Learning from variants of a minibinder against a ClbS/DfsB family four-helix bundle protein

The target is a ClbS/DfsB family four-helix bundle protein from Chloroflexota.

Target sequence: MDKANVLEKMQAERAKLDGLLATLSAEQMCQTTLENEWSVKDVLAHIAVWERRCVGWIQAGLRGEKPDKPEQGYTWEDLVTLNEKTFLENRGRTLNDVQADSRLAYQQLLEQVQALSEDDITNPQRFPWTKRHGLVPYIAANSYEHYQEHFAQIHKWLADEMMQA

Starting binder sequence: DDDYYDRLEDRLRYLYRRAIRTGNVDLRDRVRFLMDVLSDFRSGRARFPFIDFPFFMIYLDEFLDEHEE

Predicted structure:
Amino acid sequence: MDKANVLEKMQAERAKLDGLLATLSAEQMCQTTLENEWSVKDVLAHIAVWERRCVGWIQAGLRGEKPDKPEQGYTWEDLVTLNEKTFLENRGRTLNDVQADSRLAYQQLLEQVQALSEDDITNPQRFPWTKRHGLVPYIAANSYEHYQEHFAQIHKWLADEMMQA
Amino acid sequence: DDDYYDRLEDRLRYLYRRAIRTGNVDLRDRVRFLMDVLSDFRSGRARFPFIDFPFFMIYLDEFLDEHEE
Repeated sequence: MDKANVLEKMQAERAKLDGLLATLSAEQMCQTTLENEWSVKDVLAHIAVWERRCVGWIQAGLRGEKPDKPEQGYTWEDLVTLNEKTFLENRGRTLNDVQADSRLAYQQLLEQVQALSEDDITNPQRFPWTKRHGLVPYIAANSYEHYQEHFAQIHKWLADEMMQA
Repeated sequence: DDDYYDRLEDRLRYLYRRAIRTGNVDLRDRVRFLMDVLSDFRSGRARFPFIDFPFFMIYLDEFLDEHEE
């Protein structure tokens, strides 16, 4: 996948998510009736933290460093614990703060990817910490794949809420 | 695509059988967990509510890279 295709997918899937969110009232966004007592607000904070982690991984790679993935002090085996920690840390924030953060984190990741060269994105050897996979799977997981997954989650939740009438 | 996920499951089953053959209990248990999560994703079950599938896939790919060599 080339740089133009990555950027197109990031923007298209984010626009789909934002379009769905625009149909929700503030009350709906704060209801804790998603899976595991999450709200849509909690999902937005969760996405934003991951977008910024991805920016940090890219920036470390550009400095010639190996990023601490997924986060400093955590391994991928700690994914459940890390996501729960993030959820608890951000749950008390206001909807307005989370919405502003969501827009900013997305823009920061998009701008970071726009600043990468074609070689940075398409050369699987450019960043040794990606091994044979290249950078695209890491960008995808923290952007368009993540947006699509939570779009599906929120869309299903809304459909289920409508069927309770 | 189903062929891609079938190949991932085959790679995990190979590591699982190797872990049993070599008495590596830690590897066996870690591979079992990865197989269970992948199976839940493919069947639509939600036993692992704090695991985003895209991040699980990064974890799986890095795990396979580390242990197949």

Everything said here about structures and binding is computed by a structural model, not measured: likely, but unverified.

Take the starting design as the first parent, and look at its third helix. What happens if one variant carries two mutations there, glutamate 62 to arginine and aspartate 65 to serine? The pair is predicted to impair binding severely. In the parent, the binder's Glu62 forms a salt bridge with the target's Lys69 and hydrogen bonds to its Trp76 and Tyr138, while Asp65 pairs with the target's Arg132, hydrogen-bonds to its His133 and touches its Lys131. In the variant the model cannot place the binder reliably, so no new contacts can be read. A likely reason is charge: arginine puts a positive group where a negative one faced a lysine, and serine has no charge to offer. The two mutations came together, so their shares of the damage stay unknown. The parent is unchanged.

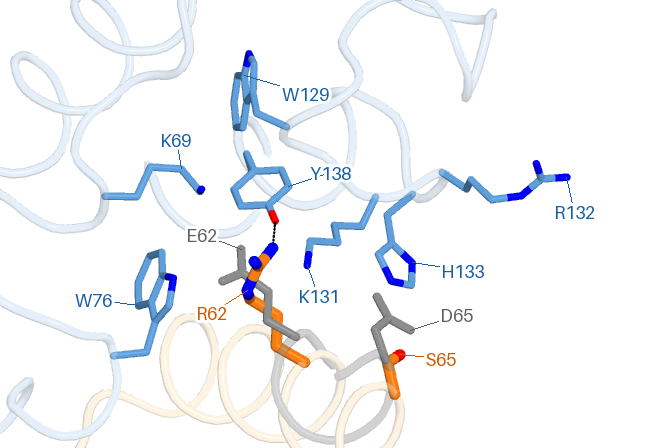
Glutamate 62 to arginine and aspartate 65 to serine, with the old side chains in gray, the new ones in orange and target residues including Lys69, Trp76, Arg132, His133 and Tyr138 in blue. Throughout, dashed lines are the polar contacts of just the one model drawn; the description keeps to bonds found in a majority of the models.

Suppose position 65 is changed differently, with aspartate 65 to proline, alongside glutamate 69 to leucine in the loop near the end of the chain. Does the binder tolerate that? The predicted effect is negative, though not as drastic as for the previous variant. Pro65 keeps none of the contacts Asp65 made with the target's Lys131, Arg132 and His133. Position 69 has no lasting contact with the target before or after. Elsewhere, the binder's Tyr59 picks up a hydrogen bond to the target's Glu77, which evidently does not make up the difference. Proline has neither charge nor a polar side chain, which may explain the loss at 65, but the variant does not separate the two mutations. The parent stays as it was.

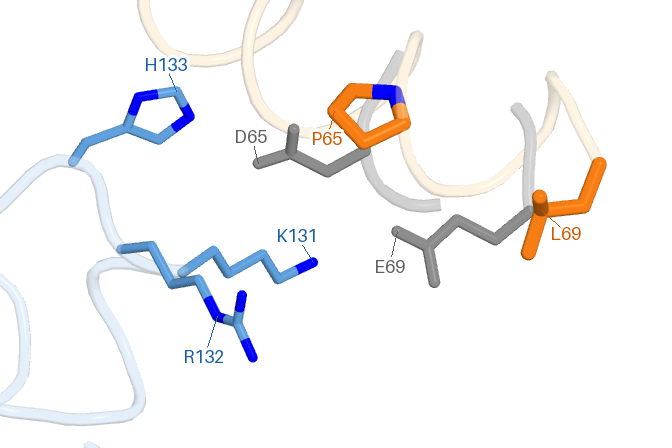
Aspartate 65 to proline and glutamate 69 to leucine, shown with the target's Lys131, Arg132 and His133.

Now move to the binder's first helix and reverse a charge: arginine 11 to aspartate. Should this help or hurt? It is predicted to impair binding. That may surprise, because the parent's Arg11 sits near the target's Arg132, and two positive charges repel. Yet Asp11 forms no lasting contact with the target, and the whole binder shifts. In the new placement Tyr4 meets the target's Gln148, Phe48 meets its Leu34, and another binder arginine, Arg18, comes close to Arg132. Meanwhile Arg30 loses its salt bridge with the target's Glu77, and Ile51 leaves the target's Val80. The loss of that salt bridge may be part of the cost. The parent is kept.

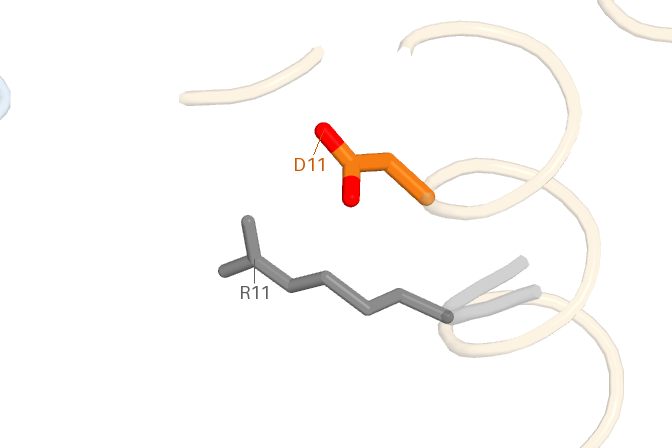
Arginine 11 to aspartate, with the old binder laid onto the new pose; no target residue is close enough to be drawn.

What if two side chains are both made positive, with aspartate 52 to arginine in the loop before the third helix, and tyrosine 59 to lysine within that helix? Binding is predicted to suffer badly. The parent's Asp52 hydrogen-bonds to four target residues, His46, Asn83, His146 and His150, although it also lies near the target's Glu149, a like charge. Tyr59 rests against the target's Trp76 and Glu77. The variant has no reliable predicted placement, so its contacts cannot be compared. Histidines can carry positive charge, so an arginine among three of them is plausibly unwelcome. How much the lysine contributes cannot be told from this pair. The parent carries on unaltered.

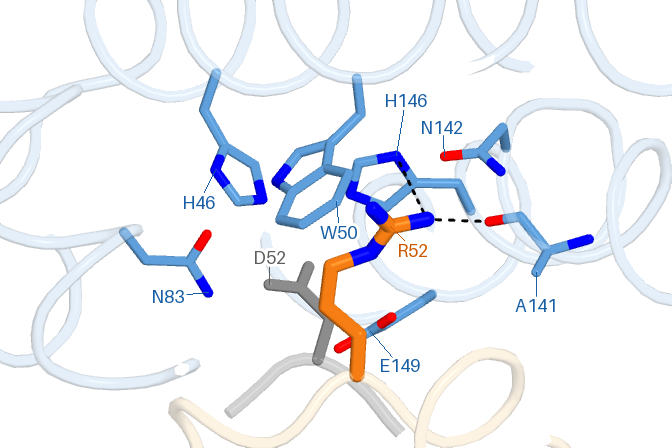
Aspartate 52 to arginine, shown with target residues including His46, Asn83, His146 and Glu149.

Keep position 59 in view, but stay aromatic: tyrosine 59 to tryptophan, on its own. What does a larger ring system do here? This variant is predicted to improve binding. Tyr59 already touched the target's Trp76 and Glu77; Trp59 keeps both and adds the target's Leu79. The binder's Arg30, which had only its salt bridge with Glu77, now also lies against that residue. The simplest inference is size: tryptophan offers more nonpolar surface than tyrosine, and the target has a leucine within reach to use it. Because this is a single mutation, the gain can be assigned to it. Tryptophan 59 is carried forward, and this variant becomes the parent.

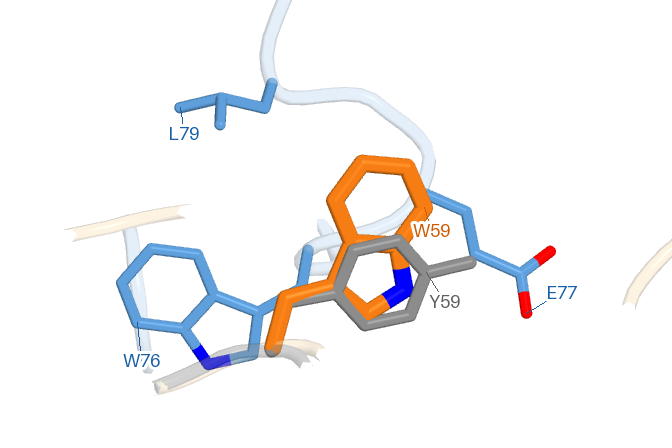
Tyrosine 59 to tryptophan, shown with the target's Trp76, Glu77 and Leu79.

Next, can the third helix do with less side chain, through phenylalanine 55 to valine and glutamate 62 to glycine? The predicted effect is strongly negative. Phe55 is among the most connected residues of the parent, touching the target's Trp50, Trp76, Leu79, Ala141, Asn142 and His146. Glu62 still holds its salt bridge with Lys69 and its hydrogen bonds to Trp76 and Tyr138. Once both are cut down, the model finds no dependable placement. Valine is smaller than phenylalanine, and glycine has no side chain with which to bond at all, so lost contact is a fair guess at the cause. Which loss matters more is left open. The parent remains.

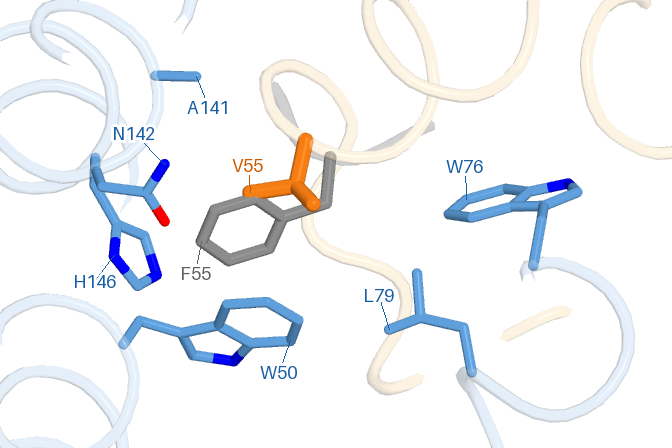
Phenylalanine 55 to valine, shown with the target's Trp50, Trp76, Leu79, Ala141, Asn142 and His146.

Would a new charge at one end of that helix balance the removal of one further along? The variant has proline 54 to lysine and aspartate 61 to leucine, and it is predicted to impair binding. Lys54 does what one might hope: it keeps the contacts Pro54 made with the target's Ala141 and Glu145, and adds a salt bridge with Glu145. At position 61, Asp61 rested against the target's His133, and Leu61 hardly reaches it. Perhaps the missing negative charge beside that histidine outweighs the new salt bridge, but the pair cannot prove it. The lesson is modest: an added salt bridge does not guarantee a better prediction. The parent holds its place.

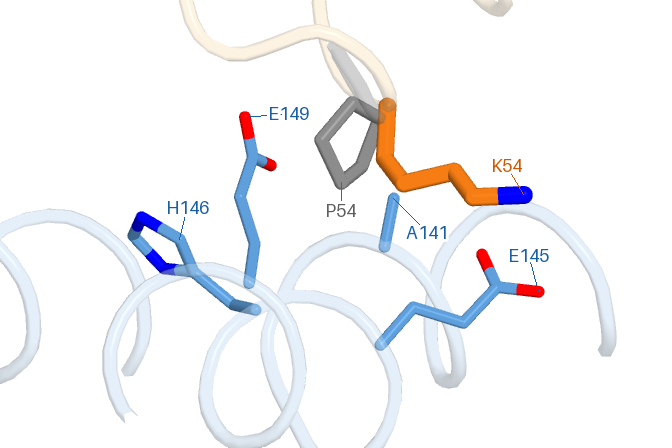
Proline 54 to lysine, shown with the target's Ala141, Glu145, His146 and Glu149.

If tryptophan suits position 59, might tyrosines suit other places? Try arginine 30 to tyrosine in the second helix, with proline 54 to tyrosine in the third. Binding is predicted to be greatly impaired. In the parent, Arg30 both touches the target's Glu77 and forms a salt bridge with it, and Pro54 sits against Ala141 and Glu145. No trustworthy placement emerges for the variant. Tyrosine does not normally carry the positive charge that answers Glu77, which may be one reason; the bulkier residue at 54 may be another. The parent is retained.

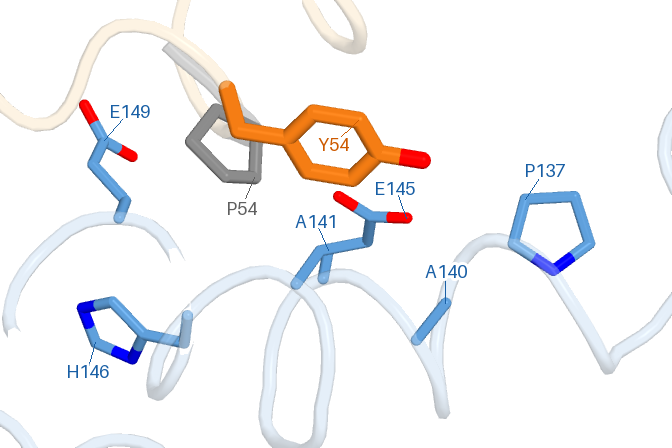
Proline 54 to tyrosine, shown with target residues including Pro137, Ala141, Glu145 and His146.

Consider two positions with no lasting contact in the parent: phenylalanine 48 to asparagine, in the loop, and leucine 60 to valine, in the third helix. Can they matter? Together they are predicted to improve binding. Asn48 now touches the target's Val80, while position 60 still meets nothing on the target. The neighbors change too: the binder's Arg47 gains a salt bridge with the target's Glu149, and Phe50 reaches the target's Asn83 and Phe87. One contact goes, the salt bridge between the binder's Asp65 and the target's Arg132. The new charge pairing at Arg47 may account for part of the gain, but the credit cannot be divided between the two mutations. Both are carried forward, alongside tryptophan 59, in a new parent.

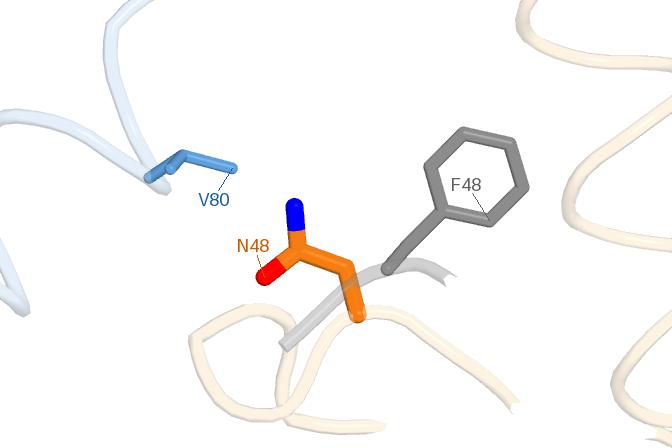
Phenylalanine 48 to asparagine, shown with the target's Val80.

Nearby in the same loop, what does alanine 46 to glutamine do? Very little: predicted binding is essentially unchanged. Neither Ala46 nor Gln46 makes a lasting contact with the target. The one difference noted is that the binder's Arg11 again comes near the target's Arg132, a like charge, without visible penalty. A residue that does not touch the target has little direct means of changing the interface. The parent is not replaced.

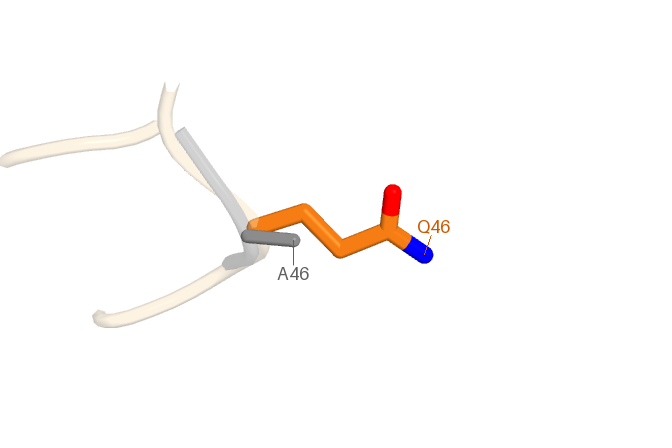
Alanine 46 to glutamine; no target residue is close enough to be drawn.

Return to position 55. Does it need an aromatic ring, or will phenylalanine 55 to isoleucine serve? The variant is predicted to bind about as well as the parent. Ile55 keeps the target's Trp50, Trp76, Leu79, Ala141 and Asn142, and gives up only His146. Around it, the binder's Asp52 settles against the target's His46 and His146, and Pro54 against its Glu149. Isoleucine is nonpolar like phenylalanine, which probably explains why it can stand in. With no predicted gain, the parent keeps Phe55.

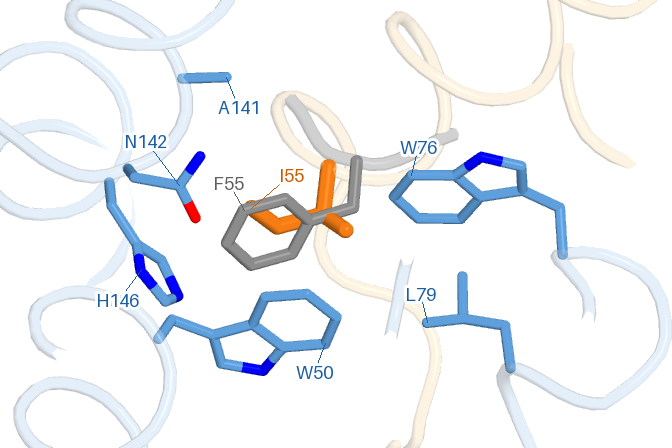
Phenylalanine 55 to isoleucine, shown with the target's Trp50, Trp76, Leu79, Ala141, Asn142 and His146.

What about two of the binder's arginines at once, arginine 30 to valine and arginine 47 to lysine? The predicted effect is heavily negative. The parent's Arg30 pairs with the target's Glu77, and Arg47 with its Glu149; in the variant neither position holds a lasting contact. The binder shifts, Ile51 loses the target's Val80, and Trp59 loses its Leu79. Some contacts appear, including a salt bridge from Asp65 to the target's Arg132, but they do not compensate. Valine cannot form a salt bridge, whereas lysine could, so Val30 is the more obvious suspect, though this pair alone cannot settle it. The parent stands.

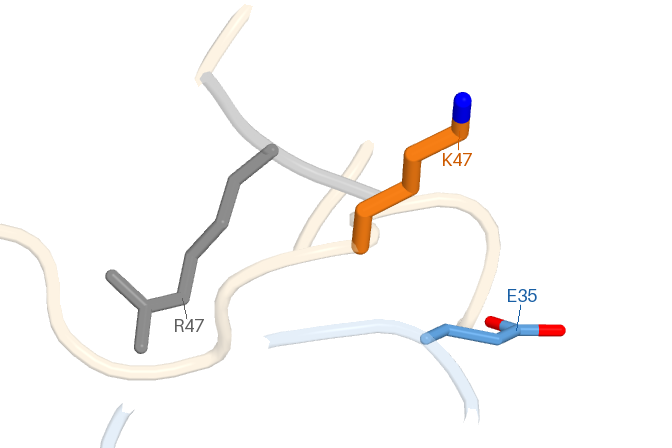
Arginine 47 to lysine, with the old binder laid onto the new pose and the target's Glu35 drawn.

Elsewhere on the second helix, does aspartate 26 to histidine make a difference? Predicted binding stays level. Position 26 has no lasting contact with the target in either version, and no other contact changes are seen. Even a change of charge can pass unnoticed when it happens away from the partner. The parent continues.

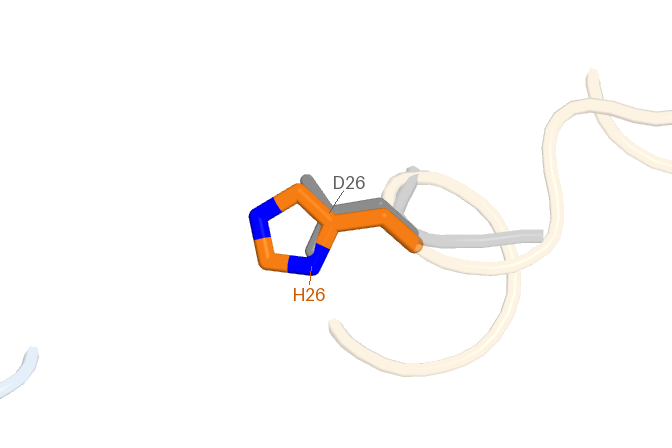
Aspartate 26 to histidine; no target residue is close enough to be drawn.

Can arginine 30 to valine, now alone, be tolerated? No: it is predicted to impair binding severely, even with Arg47 left in place. Val30 loses both the contact and the salt bridge with the target's Glu77. The binder shifts again, and the damage spreads: Arg47 loses its salt bridge with the target's Glu149, and Phe50 loses its contact with Val80 and its backbone hydrogen bond to Asn83. New contacts, such as Phe53 against Glu149, do not repair this. The missing positive charge opposite Glu77 is the likely root. The valine is thus enough for a large predicted loss, while the effect of lysine 47 remains unisolated. The parent survives.

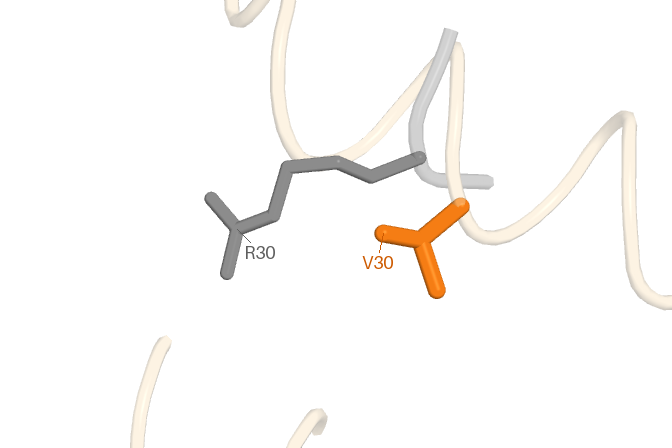
Arginine 30 to valine, with the old binder laid onto the new pose; no target residue is close enough to be drawn.

How far can position 55 be varied among nonpolar residues? Take phenylalanine 55 to leucine. Predicted binding is again about the same. Leu55 holds on to only the target's Trp50 and Trp76, fewer partners than Phe55 had, while the binder's Asp52 now lies against the target's His146. The contact list would suggest a loss, and it does not fully explain why none is predicted; a nonpolar side chain against the two tryptophans may be sufficient. The parent keeps its phenylalanine.

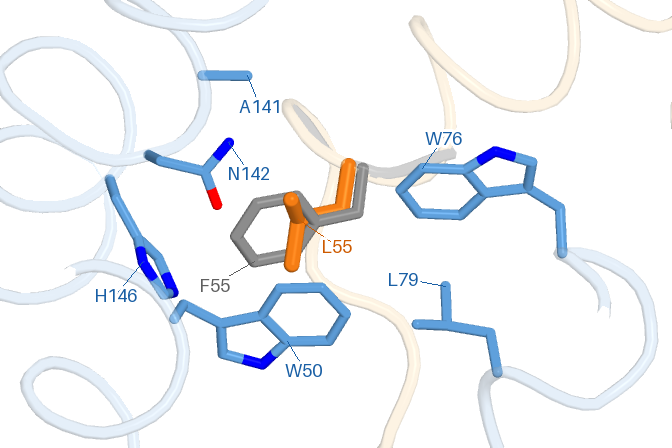
Phenylalanine 55 to leucine, shown with target residues including Trp50, Trp76, Leu79 and Ala141.

If a larger aromatic helps at 59, does it help at the neighboring phenylalanine 56 to tryptophan? The prediction shows no real change. Both Phe56 and Trp56 only graze the target's Leu79. Arg11 comes near the target's Arg132, and Asp52 touches its His146, with no net effect on the prediction. Extra size probably counts only where there is target surface to meet it. The parent is unaltered.

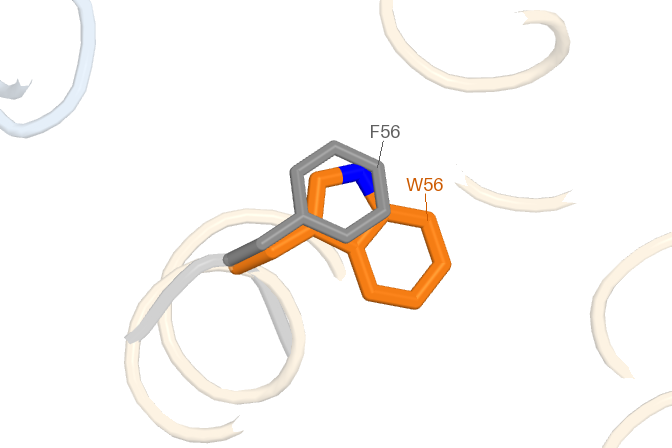
Phenylalanine 56 to tryptophan; no target residue is close enough to be drawn.

Finally, what if position 55 turns polar, with proline 54 to methionine and phenylalanine 55 to glutamine together? Binding is predicted to be severely impaired. Met54 keeps Pro54's contacts with the target's Ala141 and Glu145. Gln55 still touches the target's Trp50, Trp76 and Leu79, and adds hydrogen bonds to Asn142 and to the backbone of Ala141. Even so, the binder's Asp52 loses its hydrogen bond to the target's Asn83. A polar side chain in a place that accepts nonpolar ones is a plausible cause, but methionine 54 was changed at the same time. The parent is kept.

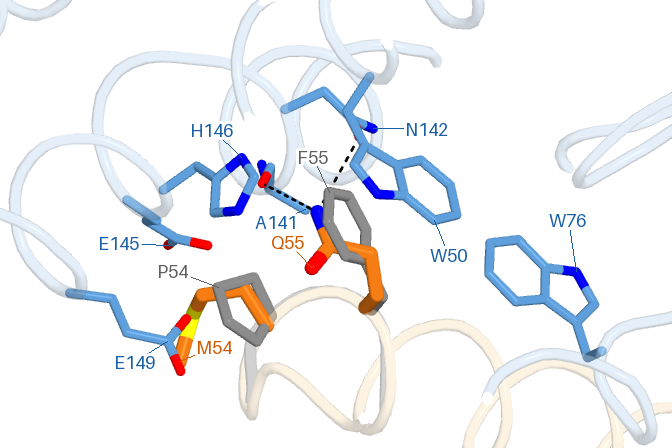
Proline 54 to methionine and phenylalanine 55 to glutamine, shown with target residues including Trp50, Trp76, Ala141, Asn142 and Glu145.

The overall best design is therefore the parent carrying tryptophan 59, asparagine 48 and valine 60.

Final binder sequence: DDDYYDRLEDRLRYLYRRAIRTGNVDLRDRVRFLMDVLSDFRSGRARNPFIDFPFFMIWVDEFLDEHEE

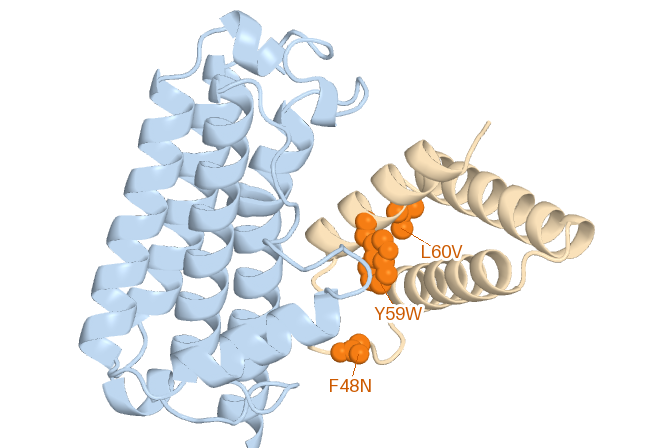
The whole final complex, with the target in pale blue, the binder in pale orange and the side chains that differ from the start as orange spheres.

What, then, does this target want from a binder? The predictions favor a nonpolar center on the third helix. Position 59 does best with tryptophan, against the target's Trp76, Glu77 and Leu79. Position 55 accepts phenylalanine, isoleucine or leucine near Trp50 and Trp76; valine and glutamine appear only in failing pairs, so they are doubtful rather than excluded. Around that center, charge should answer charge. Arginine at 30, facing Glu77, has the clearest support, since valine alone there is predicted to be very costly.

The predictions also favor keeping aspartate 52 among the target's histidines, glutamate 62 opposite Lys69, and aspartates 61 and 65 near His133, though these were changed only in pairs. Arginine 47 opposite Glu149 and asparagine 48 beside Val80 belong to the best design, but their separate worth is untested. Proline 54 is best left alone for now, as every variant that changed it fared worse, always with a second mutation present. Avoid aspartate at position 11, even though the arginine there can sit near a like charge. Lastly, expect little from positions 26, 46 and 56, where the mutations tried left the prediction about level.